# Antibody swaps against nucleoid-associated protein MBIO_0769

The surface this antibody Fv covers on MBIO_0769, a nucleoid-associated protein from the Terrabacteria group, combines a histidine-bearing loop with helices that present hydrophobic side chains among acidic ones.

Target sequence: MMDQAMLRKMQKLQQEVQEKTEQFMEETFKLEKHGIEVTAKGSKKIVSVKIKDSILLDPDDAETLEDLLSLVINELFDTIDEEQEKLMPAMPGLGGLGF

Starting binder: VH: EVQLVESGGGLVQPGGSLRLSCAASGFKGIILMMNWVRQAPGKGLEWVGQIDIASDGGTTHYAESVKGRFTISRDDSKNSLYLQMNSLKTEDTAVYYCARENFKTGDFDYWGQGTTVTVSS VL: DIVMTQTPLSLSVTPGQPASISCKSSQSLLKRNGGAYLNWVLQKPGQSPQRLIYEASTRASGVPDRFSGSGSGTDFTLKISRVEAEDVGVYYCMQSKDLYTFGQGTKLEIK

Modelled complex:
């Protein structure tokens, strides 16, 4: 059974995590690799994709560019997930709140 | 037919220089990351260095044993990769292979036949 | 640097018998998506190296299903269920997580 002081502490922690999560969703993350630059928000909304090396622009081989874009975008999204995991406090049970 | 062909190997004295070439043919589309791997006589494989595509001729990385002495470059108009080896040592004696990196898996999916470098006085 | 250690360094096998090669890495090679940065390369006598297994367990094109790779984290194994004469050569494990490092190689011979 949780006493009143513990309940207030849990409610404040939940609000702080939500506020940090909302700020995180608007942060900008960037990855430049293999001649491609991708910029996305923490929400994983893509802000820009730039093809910085014209060697990637081959009308007879679009598949290489398509696959490379997927690779770089997914790597950026993995980085975003890793950074979002750092927002979680060490207290048990917070992950079970479904944020 | 997909091929990687190394050339430029030979006999050179310690302290000398040599430039190896790797010509790629038969690949569909561009070649992204390329690597050099060497094998000393009777020994195992040793990674030497890597080059990626980039606006100024590619980002490079080198094994510590060759850093500062070896330089990797590329000429995409000729589908060619180069290894400039300076200040050569007897320990650099090896068969040198070029290898194409598969950007999806990160390993090497094509290897050349190798070219032999002998550093001896 | 990630150090790769293979055992054994030499293996002599009667045709038709299984073979097993161990590879250990000094750091975890686990990928975020469930694969691994661990690859196997075969060099047959007098030939260039060739792709054998990538992502720990995926056979390269043309590699018979008697070859299998397994393992996770730091411990990996290459198995050949029934060794054939054409399998002779040197087997290398290679990490692809932080640039590249090869194991010492395991020479497979037919007894």
């Amino acid at each position: 059974m949780m006493d009143q002081a513990m309940l207030r502490k849990m409610q404040k922690l939940q609000q702080e995590v939500q506020e940090k999560t909302e700020q995180f969703m608007e942060e900008t993350f960037k990855l430049e690799k293999h001649g491609i630059e991708v910029t996305a928000k923490g929400s994983k909304k893509i802000v820009s994709v730039k093809i910085k090396d014209s060697i990637l622009l081959d009308p007879d081989d679009a598949e290489t560019l398509e696959d490379l874009l997927s690779l770089v975008i997914n790597e950026l999204f993995d980085t975003i997930d890793e950074e979002q995991e750092k927002l979680m406090p060490a207290m048990p049970g917070l992950g079970g709140l479904g944020f | 037919e997909v091929q990687l062909v190394e050339s430029g190997g030979g006999l050179v004295q310690p302290g000398g220089s040599l430039r190896l070439s790797c010509a790629a043919s038969g690949f569909k589309g561009i070649i992204l990351m390329m690597n050099w791997v060497r094998q000393a006589p009777g020994k195992g494989l040793e990674w030497v260095g890597q080059i990626d595509i980039a606006s100024d001729g590619g980002t490079t990385h080198y094994a510590e044993s060759v850093k500062g002495r070896f330089t990797i470059s590329r000429d995409d108009s000729k589908n060619s990769l180069y290894l400039q080896m300076n200040s050569l040592k007897t320990e650099d004696t090896a068969v040198y292979y070029c290898a194409r990196e598969n950007f999806k898996t990160g390993d090497f999916d094509y290897w050349g036949q190798g070219t032999t470098v002998t550093v001896s006085s | 640097d990630i150090v790769m250690t293979q055992t054994p360094l030499s293996l002599s096998v009667t045709p038709g018998q299984p073979a097993s090669i161990s590879c250990k890495s000094s750091q975890s090679l686990l990928k975020r998506n469930g694969g691994a940065y661990l690859n196997w390369v075969l060099q047959k006598p007098g030939q260039s190296p060739q792709r054998l297994i990538y992502e720990a367990s995926t056979r390269a094109s043309g590699v018979p299903d008697r070859f299998s790779g397994s393992g996770s984290g730091t411990d990996f194994t290459l198995k050949i269920s029934r060794v054939e004469a054409e399998d002779v050569g040197v087997y290398y494990c290679m990490q692809s997580k932080d640039l590249y490092t090869f194991g010492q190689g395991t020479k497979l011979e037919i007894k």

Residues are numbered sequentially along each chain. All structures and binding effects here are computed, not measured. Each design is compared with the current lead, initially the starting binder.

## Heavy-chain A54G

Problem: Should A54G go into the affinity-maturation round?

Solution: Yes; it is predicted to boost binding and becomes the current lead. In CDR-H2, alanine only grazes target Asp53, whereas glycine hydrogen-bonds to it through the backbone. Heavy-chain Ile53 also gains contact with target Gly35 and Ile55, suggesting that glycine lets the loop settle closer.

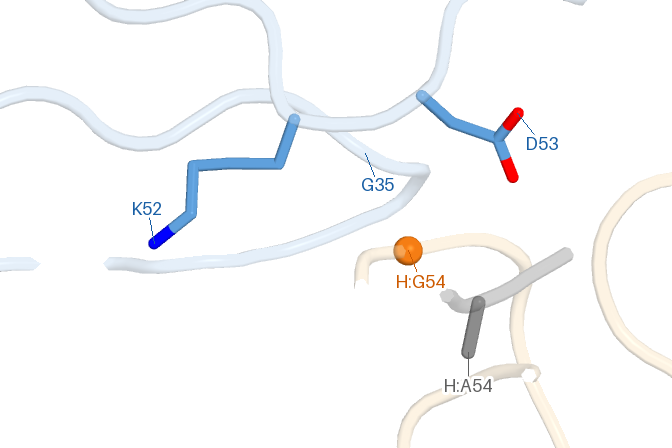
Heavy-chain A54G beside target Gly35, Lys52 and Asp53, with the old side chain gray, the new orange and target residues blue. Here and below, any dashes link polar atoms that lie close in one sampled model; the text counts only contacts that most of the models share.

## Heavy-chain I53F

Problem: Does I53F strengthen, weaken or preserve binding?

Solution: Weakens, by this estimate. Phenylalanine keeps most of isoleucine's contacts but loses target Gly35, and its CDR-H2 neighbours lose hydrogen bonds to target Asp53 and the His34 backbone. The ring probably displaces the loop.

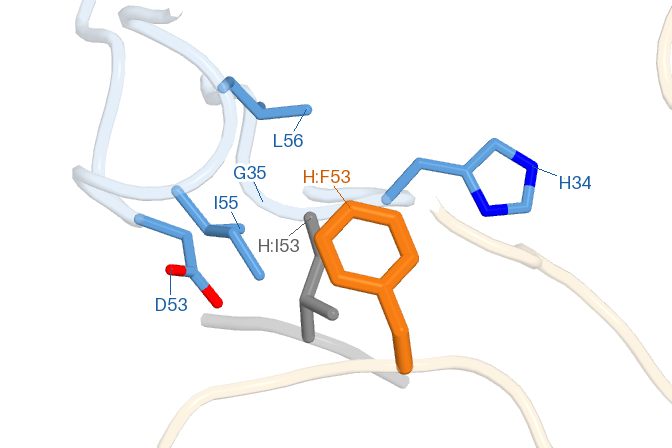
Heavy-chain I53F with target His34, Gly35, Ile55 and Leu56.

## Heavy-chain G54R

Problem: Does the G54R design bind more tightly or more loosely than the current lead?

Solution: More loosely, in the prediction. Arginine gives up the backbone bond to target Asp53 without forming a salt bridge, and heavy-chain Ile53 loses target Gly35 and Ile55.

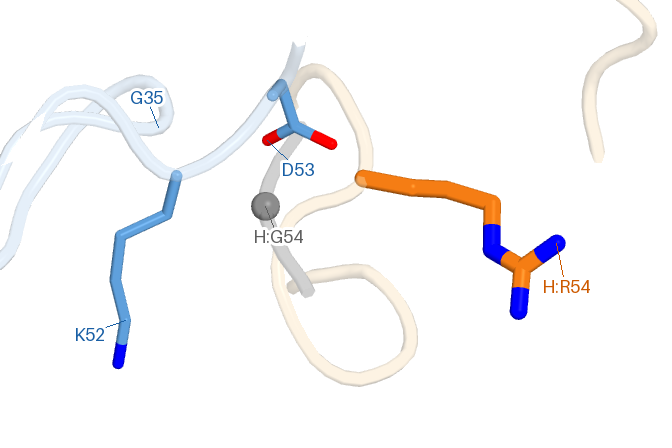
Heavy-chain G54R near target Gly35, Lys52 and Asp53.

## Heavy-chain L32R

Problem: With L32R, would the complex be more or less stable?

Solution: Less stable, as modelled. This CDR-H1 leucine rests against target Leu68. Arginine instead hydrogen-bonds to target Thr64 and pairs with Asp67, which loses its salt bridge to heavy-chain Lys104. The new polar contacts apparently cannot repay these losses.

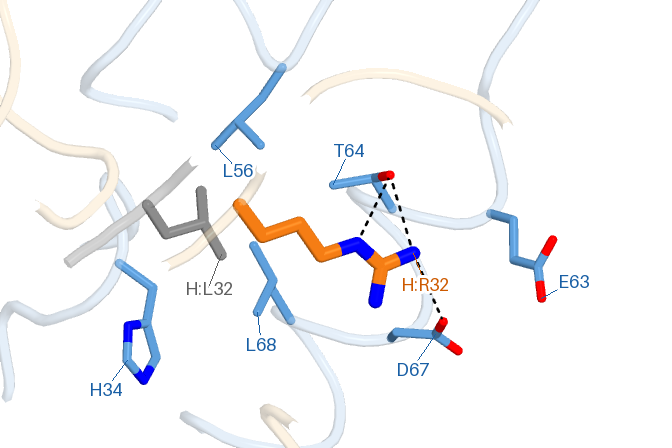
Heavy-chain L32R among target Thr64, Asp67 and Leu68.

## Heavy-chain F103N

Problem: Does F103N belong in affinity maturation?

Solution: No; it is expected to undermine binding. The CDR-H3 phenylalanine lies against target His34, Asp67 and Leu68. Small, polar asparagine only skims the helix, probably leaving hydrophobic surface uncovered.

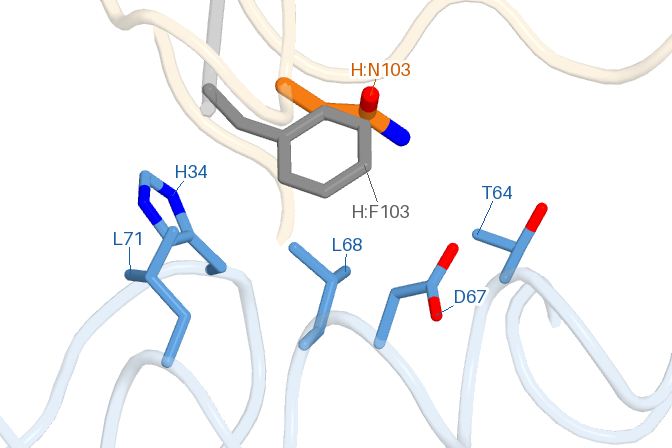
Heavy-chain F103N with target His34, Asp67 and Leu68.

## Heavy-chain D52S

Problem: What is the best estimate of how D52S affects binding?

Solution: It is predicted to weaken it. The CDR-H2 aspartate hydrogen-bonds to both the backbone and the side chain of target His34. Serine, shorter and uncharged, holds no lasting contact.

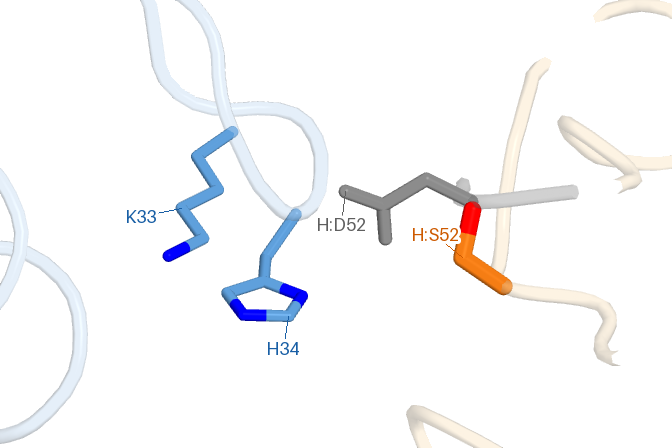
Heavy-chain D52S beside target Lys33 and His34.

## Heavy-chain E101S

Problem: Does E101S make binding tighter or looser?

Solution: Neither; predicted binding is about the same, and the current lead stays. Neither residue at this CDR-H3 position steadily engages the target. Gains elsewhere, including a salt bridge from light-chain Arg32 to target Asp78, bring no evident benefit.

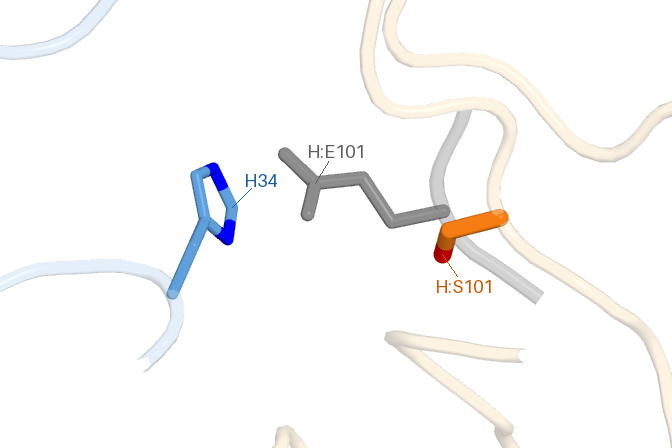
Heavy-chain E101S with target His34.

## Light-chain N33H

Problem: If N33H went into the binder, would the complex be more or less stable?

Solution: More stable, as computed, and this design becomes the current lead. The CDR-L1 asparagine has no persistent target partner, while histidine hydrogen-bonds to target Asp78, a plausible source of the gain.

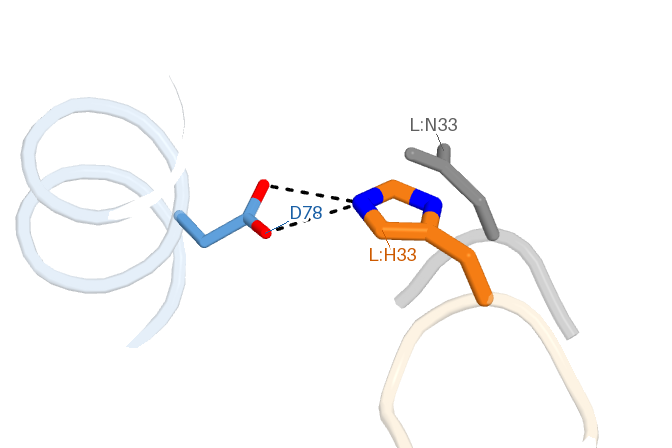
Light-chain N33H beside target Asp78.

## Heavy-chain G54Y

Problem: Should G54Y enter the maturation round?

Solution: No; it undermines predicted binding. Tyrosine merely brushes target Lys52 and Asp53, so the backbone bond to Asp53 is lost with little in return.

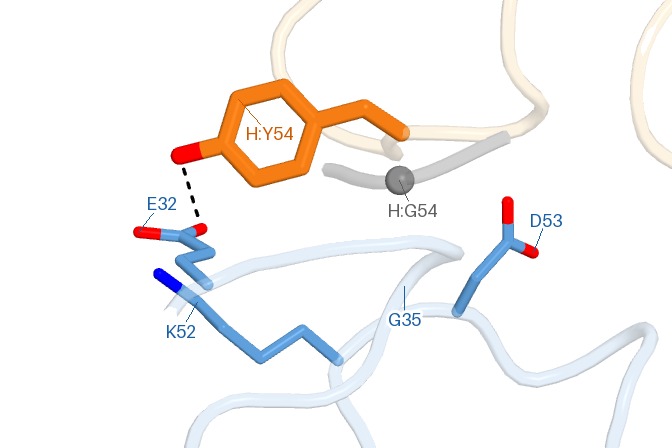
Heavy-chain G54Y near target Lys52 and Asp53.

## Heavy-chain L32Y

Problem: Is L32Y likely to strengthen, weaken or preserve binding?

Solution: Weaken it greatly, by this estimate. The complex cannot be modelled reliably, so tyrosine's contacts are unknown. It may be too large for leucine's place against target Leu68.

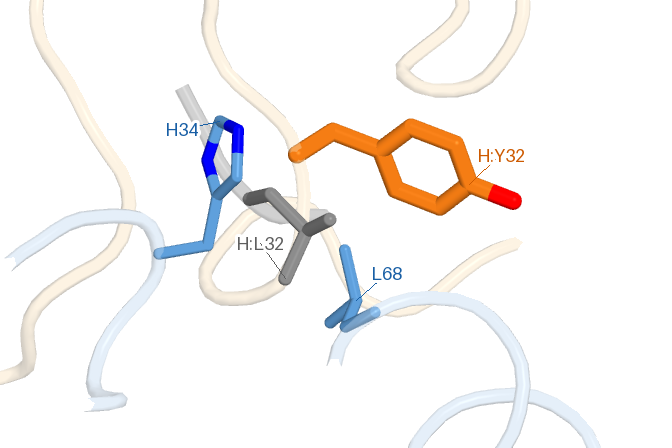
Heavy-chain L32Y with target His34 and Leu68.

## Heavy-chain D52E

Problem: Does the D52E design hold the target more tightly or more loosely?

Solution: More loosely, as modelled. Glutamate preserves the hydrogen bonds to target His34, but its extra length seems to shift the loop. Heavy-chain Ile53 loses target Gly35 and Leu56, and the backbone bond to target Asp53 passes from heavy-chain Gly54 to Ser55.

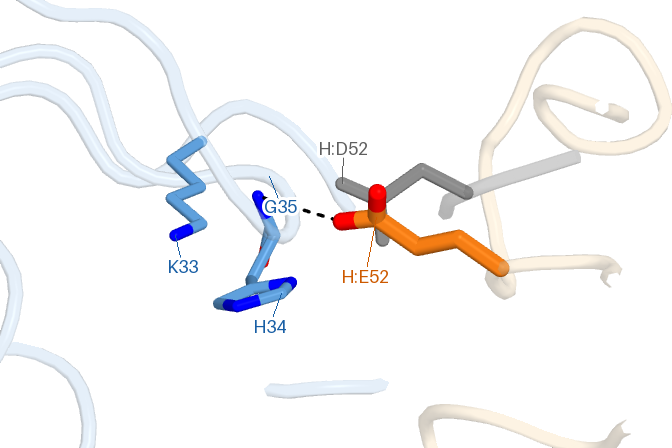
Heavy-chain D52E beside target Lys33, His34 and Gly35.

## Heavy-chain G54N

Problem: Would G54N leave the complex more or less stable?

Solution: Less stable, by prediction. Asparagine keeps the backbone bond to target Asp53, although heavy-chain Phe103 loses target His34. The contacts do not clearly explain the result; glycine's flexibility may matter in itself.

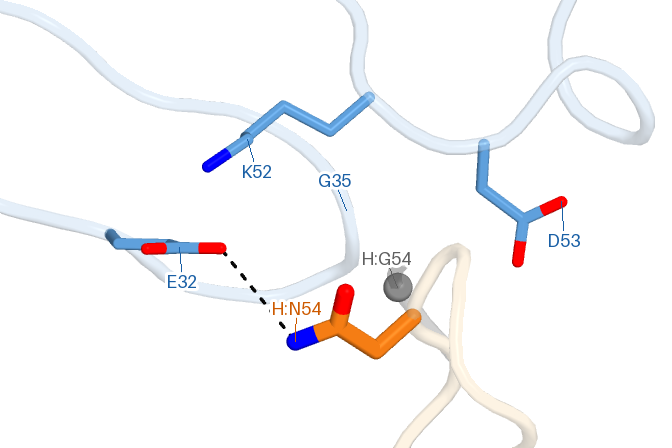
Heavy-chain G54N near target Gly35, Lys52 and Asp53.

## Heavy-chain D52H

Problem: Should affinity maturation include D52H?

Solution: No; it is predicted to undermine binding severely. Histidine loses aspartate's hydrogen bonds to target His34, and heavy-chain Ile53 slips off target Gly35 and Leu56. A bulky ring appears unable to replace the compact carboxylate.

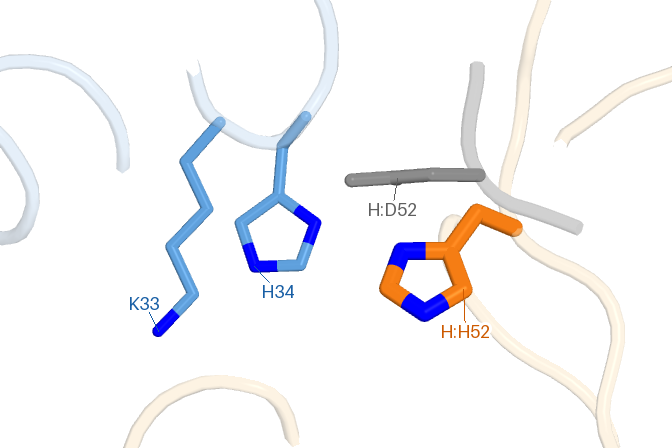
Heavy-chain D52H beside target Lys33 and His34.

## Heavy-chain L32V and M33L, light-chain H33G

Problem: Do these swaps together strengthen, weaken or preserve binding?

Solution: They strengthen it, by this estimate, and all three enter the current lead. Heavy-chain Val32 touches target His34 as well as Leu68, while heavy-chain Leu33 keeps methionine's contact with His34. Heavy-chain Ile30 gains a backbone hydrogen bond to target Asp61, but light-chain Gly33 gives up the bond to target Asp78. A closer CDR-H1 fit may outweigh that loss, though no single swap can be credited.

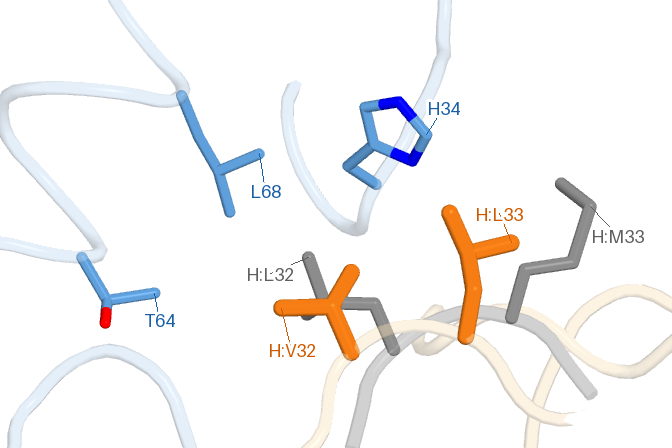
Heavy-chain L32V and M33L with target His34, Thr64 and Leu68.

## Heavy-chain V32A, S55I and F103I

Problem: Does this design bind more tightly or more loosely than the current lead?

Solution: Far more loosely, as computed. Alanine loses target His34 and scarcely reaches Leu68. Heavy-chain Ile55 stays peripheral, like the serine, and heavy-chain Ile103 keeps target Asp67 and Leu68 but loses Thr64. Heavy-chain Ile30 also parts from target Leu56 and Asp61. Thinner packing is a likely cause, but the swaps' effects cannot be separated.

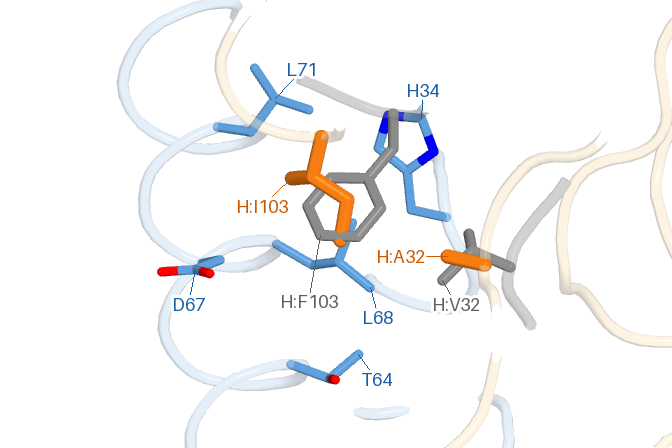
Heavy-chain V32A and F103I with target His34, Thr64, Asp67 and Leu68.

## Heavy-chain D52Y, G54K and S55Y

Problem: With these swaps, would the complex be more or less stable?

Solution: Much less stable, by prediction, and no dependable bound arrangement emerges. Three large side chains may crowd CDR-H2, where the aspartate and glycine otherwise bond to target His34 and Asp53.

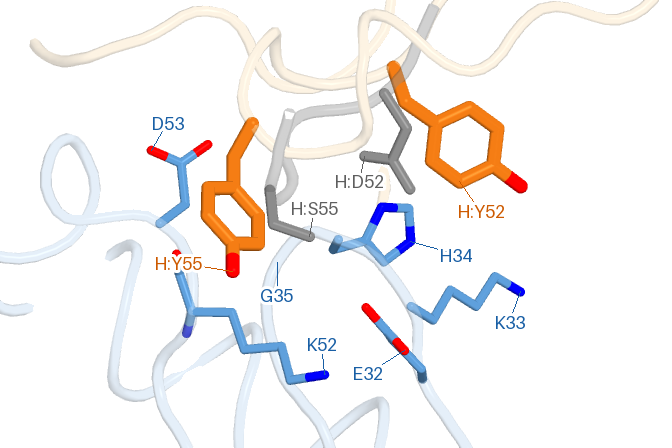
Heavy-chain D52Y and S55Y near target Glu32, His34, Lys52 and Asp53.

## Heavy-chain V32Y

Problem: Should V32Y go into the maturation round?

Solution: No; it is expected to undermine binding sharply. Tyrosine meets target Thr64 instead of His34 and Leu68, and heavy-chain Ile30 loses target Leu56 and Asp61. The ring probably pushes CDR-H1 out of position.

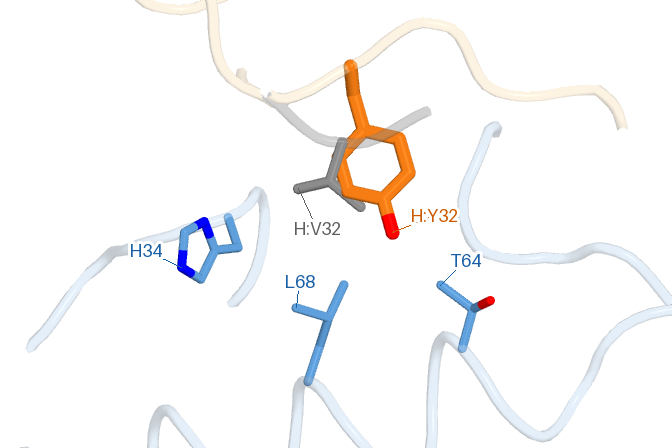
Heavy-chain V32Y with target His34, Thr64 and Leu68.

## Heavy-chain V32P, light-chain G35D and S96T

Problem: Does this combination strengthen, weaken or preserve binding?

Solution: Weakens, by this estimate. Proline loses valine's packing against target His34 and Leu68, leaving only glancing contact with Thr64 and Leu68. Neither light-chain position has a steady target partner before or after, though indirect effects remain possible.

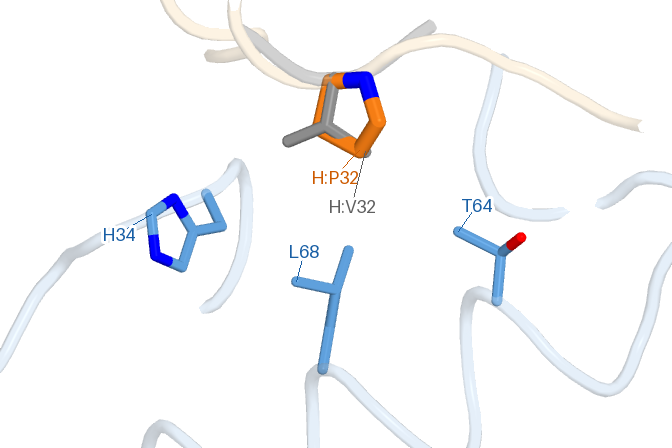
Heavy-chain V32P with target His34, Thr64 and Leu68.

## The resulting binder

The best design overall carries heavy-chain L32V, M33L and A54G, plus light-chain N33G. Its predicted binding is far better than the starting binder's, and its interface is modelled with moderate confidence.

Final binder: VH: EVQLVESGGGLVQPGGSLRLSCAASGFKGIIVLMNWVRQAPGKGLEWVGQIDIGSDGGTTHYAESVKGRFTISRDDSKNSLYLQMNSLKTEDTAVYYCARENFKTGDFDYWGQGTTVTVSS VL: DIVMTQTPLSLSVTPGQPASISCKSSQSLLKRGGGAYLNWVLQKPGQSPQRLIYEASTRASGVPDRFSGSGSGTDFTLKISRVEAEDVGVYYCMQSKDLYTFGQGTKLEIK

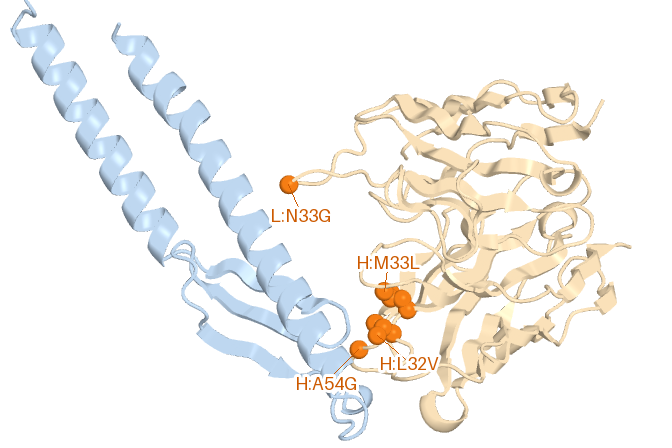
The whole final complex, with the target pale blue, the binder pale orange and side chains that differ from the start as orange spheres.

## What this target wants

The predictions favor a closely fitted CDR-H2: heavy-chain Asp52 to hydrogen-bond with target His34, heavy-chain Ile53 to cover target Gly35, Ile55 and Leu56, and heavy-chain Gly54 to bring its backbone to target Asp53.

They also favor aliphatic side chains in CDR-H1, with Ile30 against target Ile55, Leu56 and Asp61, and heavy-chain Val32 and Leu33 around target His34. Aromatic heavy-chain Phe103 joins the valine over target Leu68. Basic residues complement the acidic helices, heavy-chain Lys104 pairing with target Asp67 and light-chain Arg32 with target Asp81 and Glu85, though no swap tests them directly.

In the heavy chain, the predictions argue against tyrosine or arginine at 32, replacing Asp52 even with glutamate, phenylalanine at 53, anything larger than glycine at 54, and a small polar residue at 103.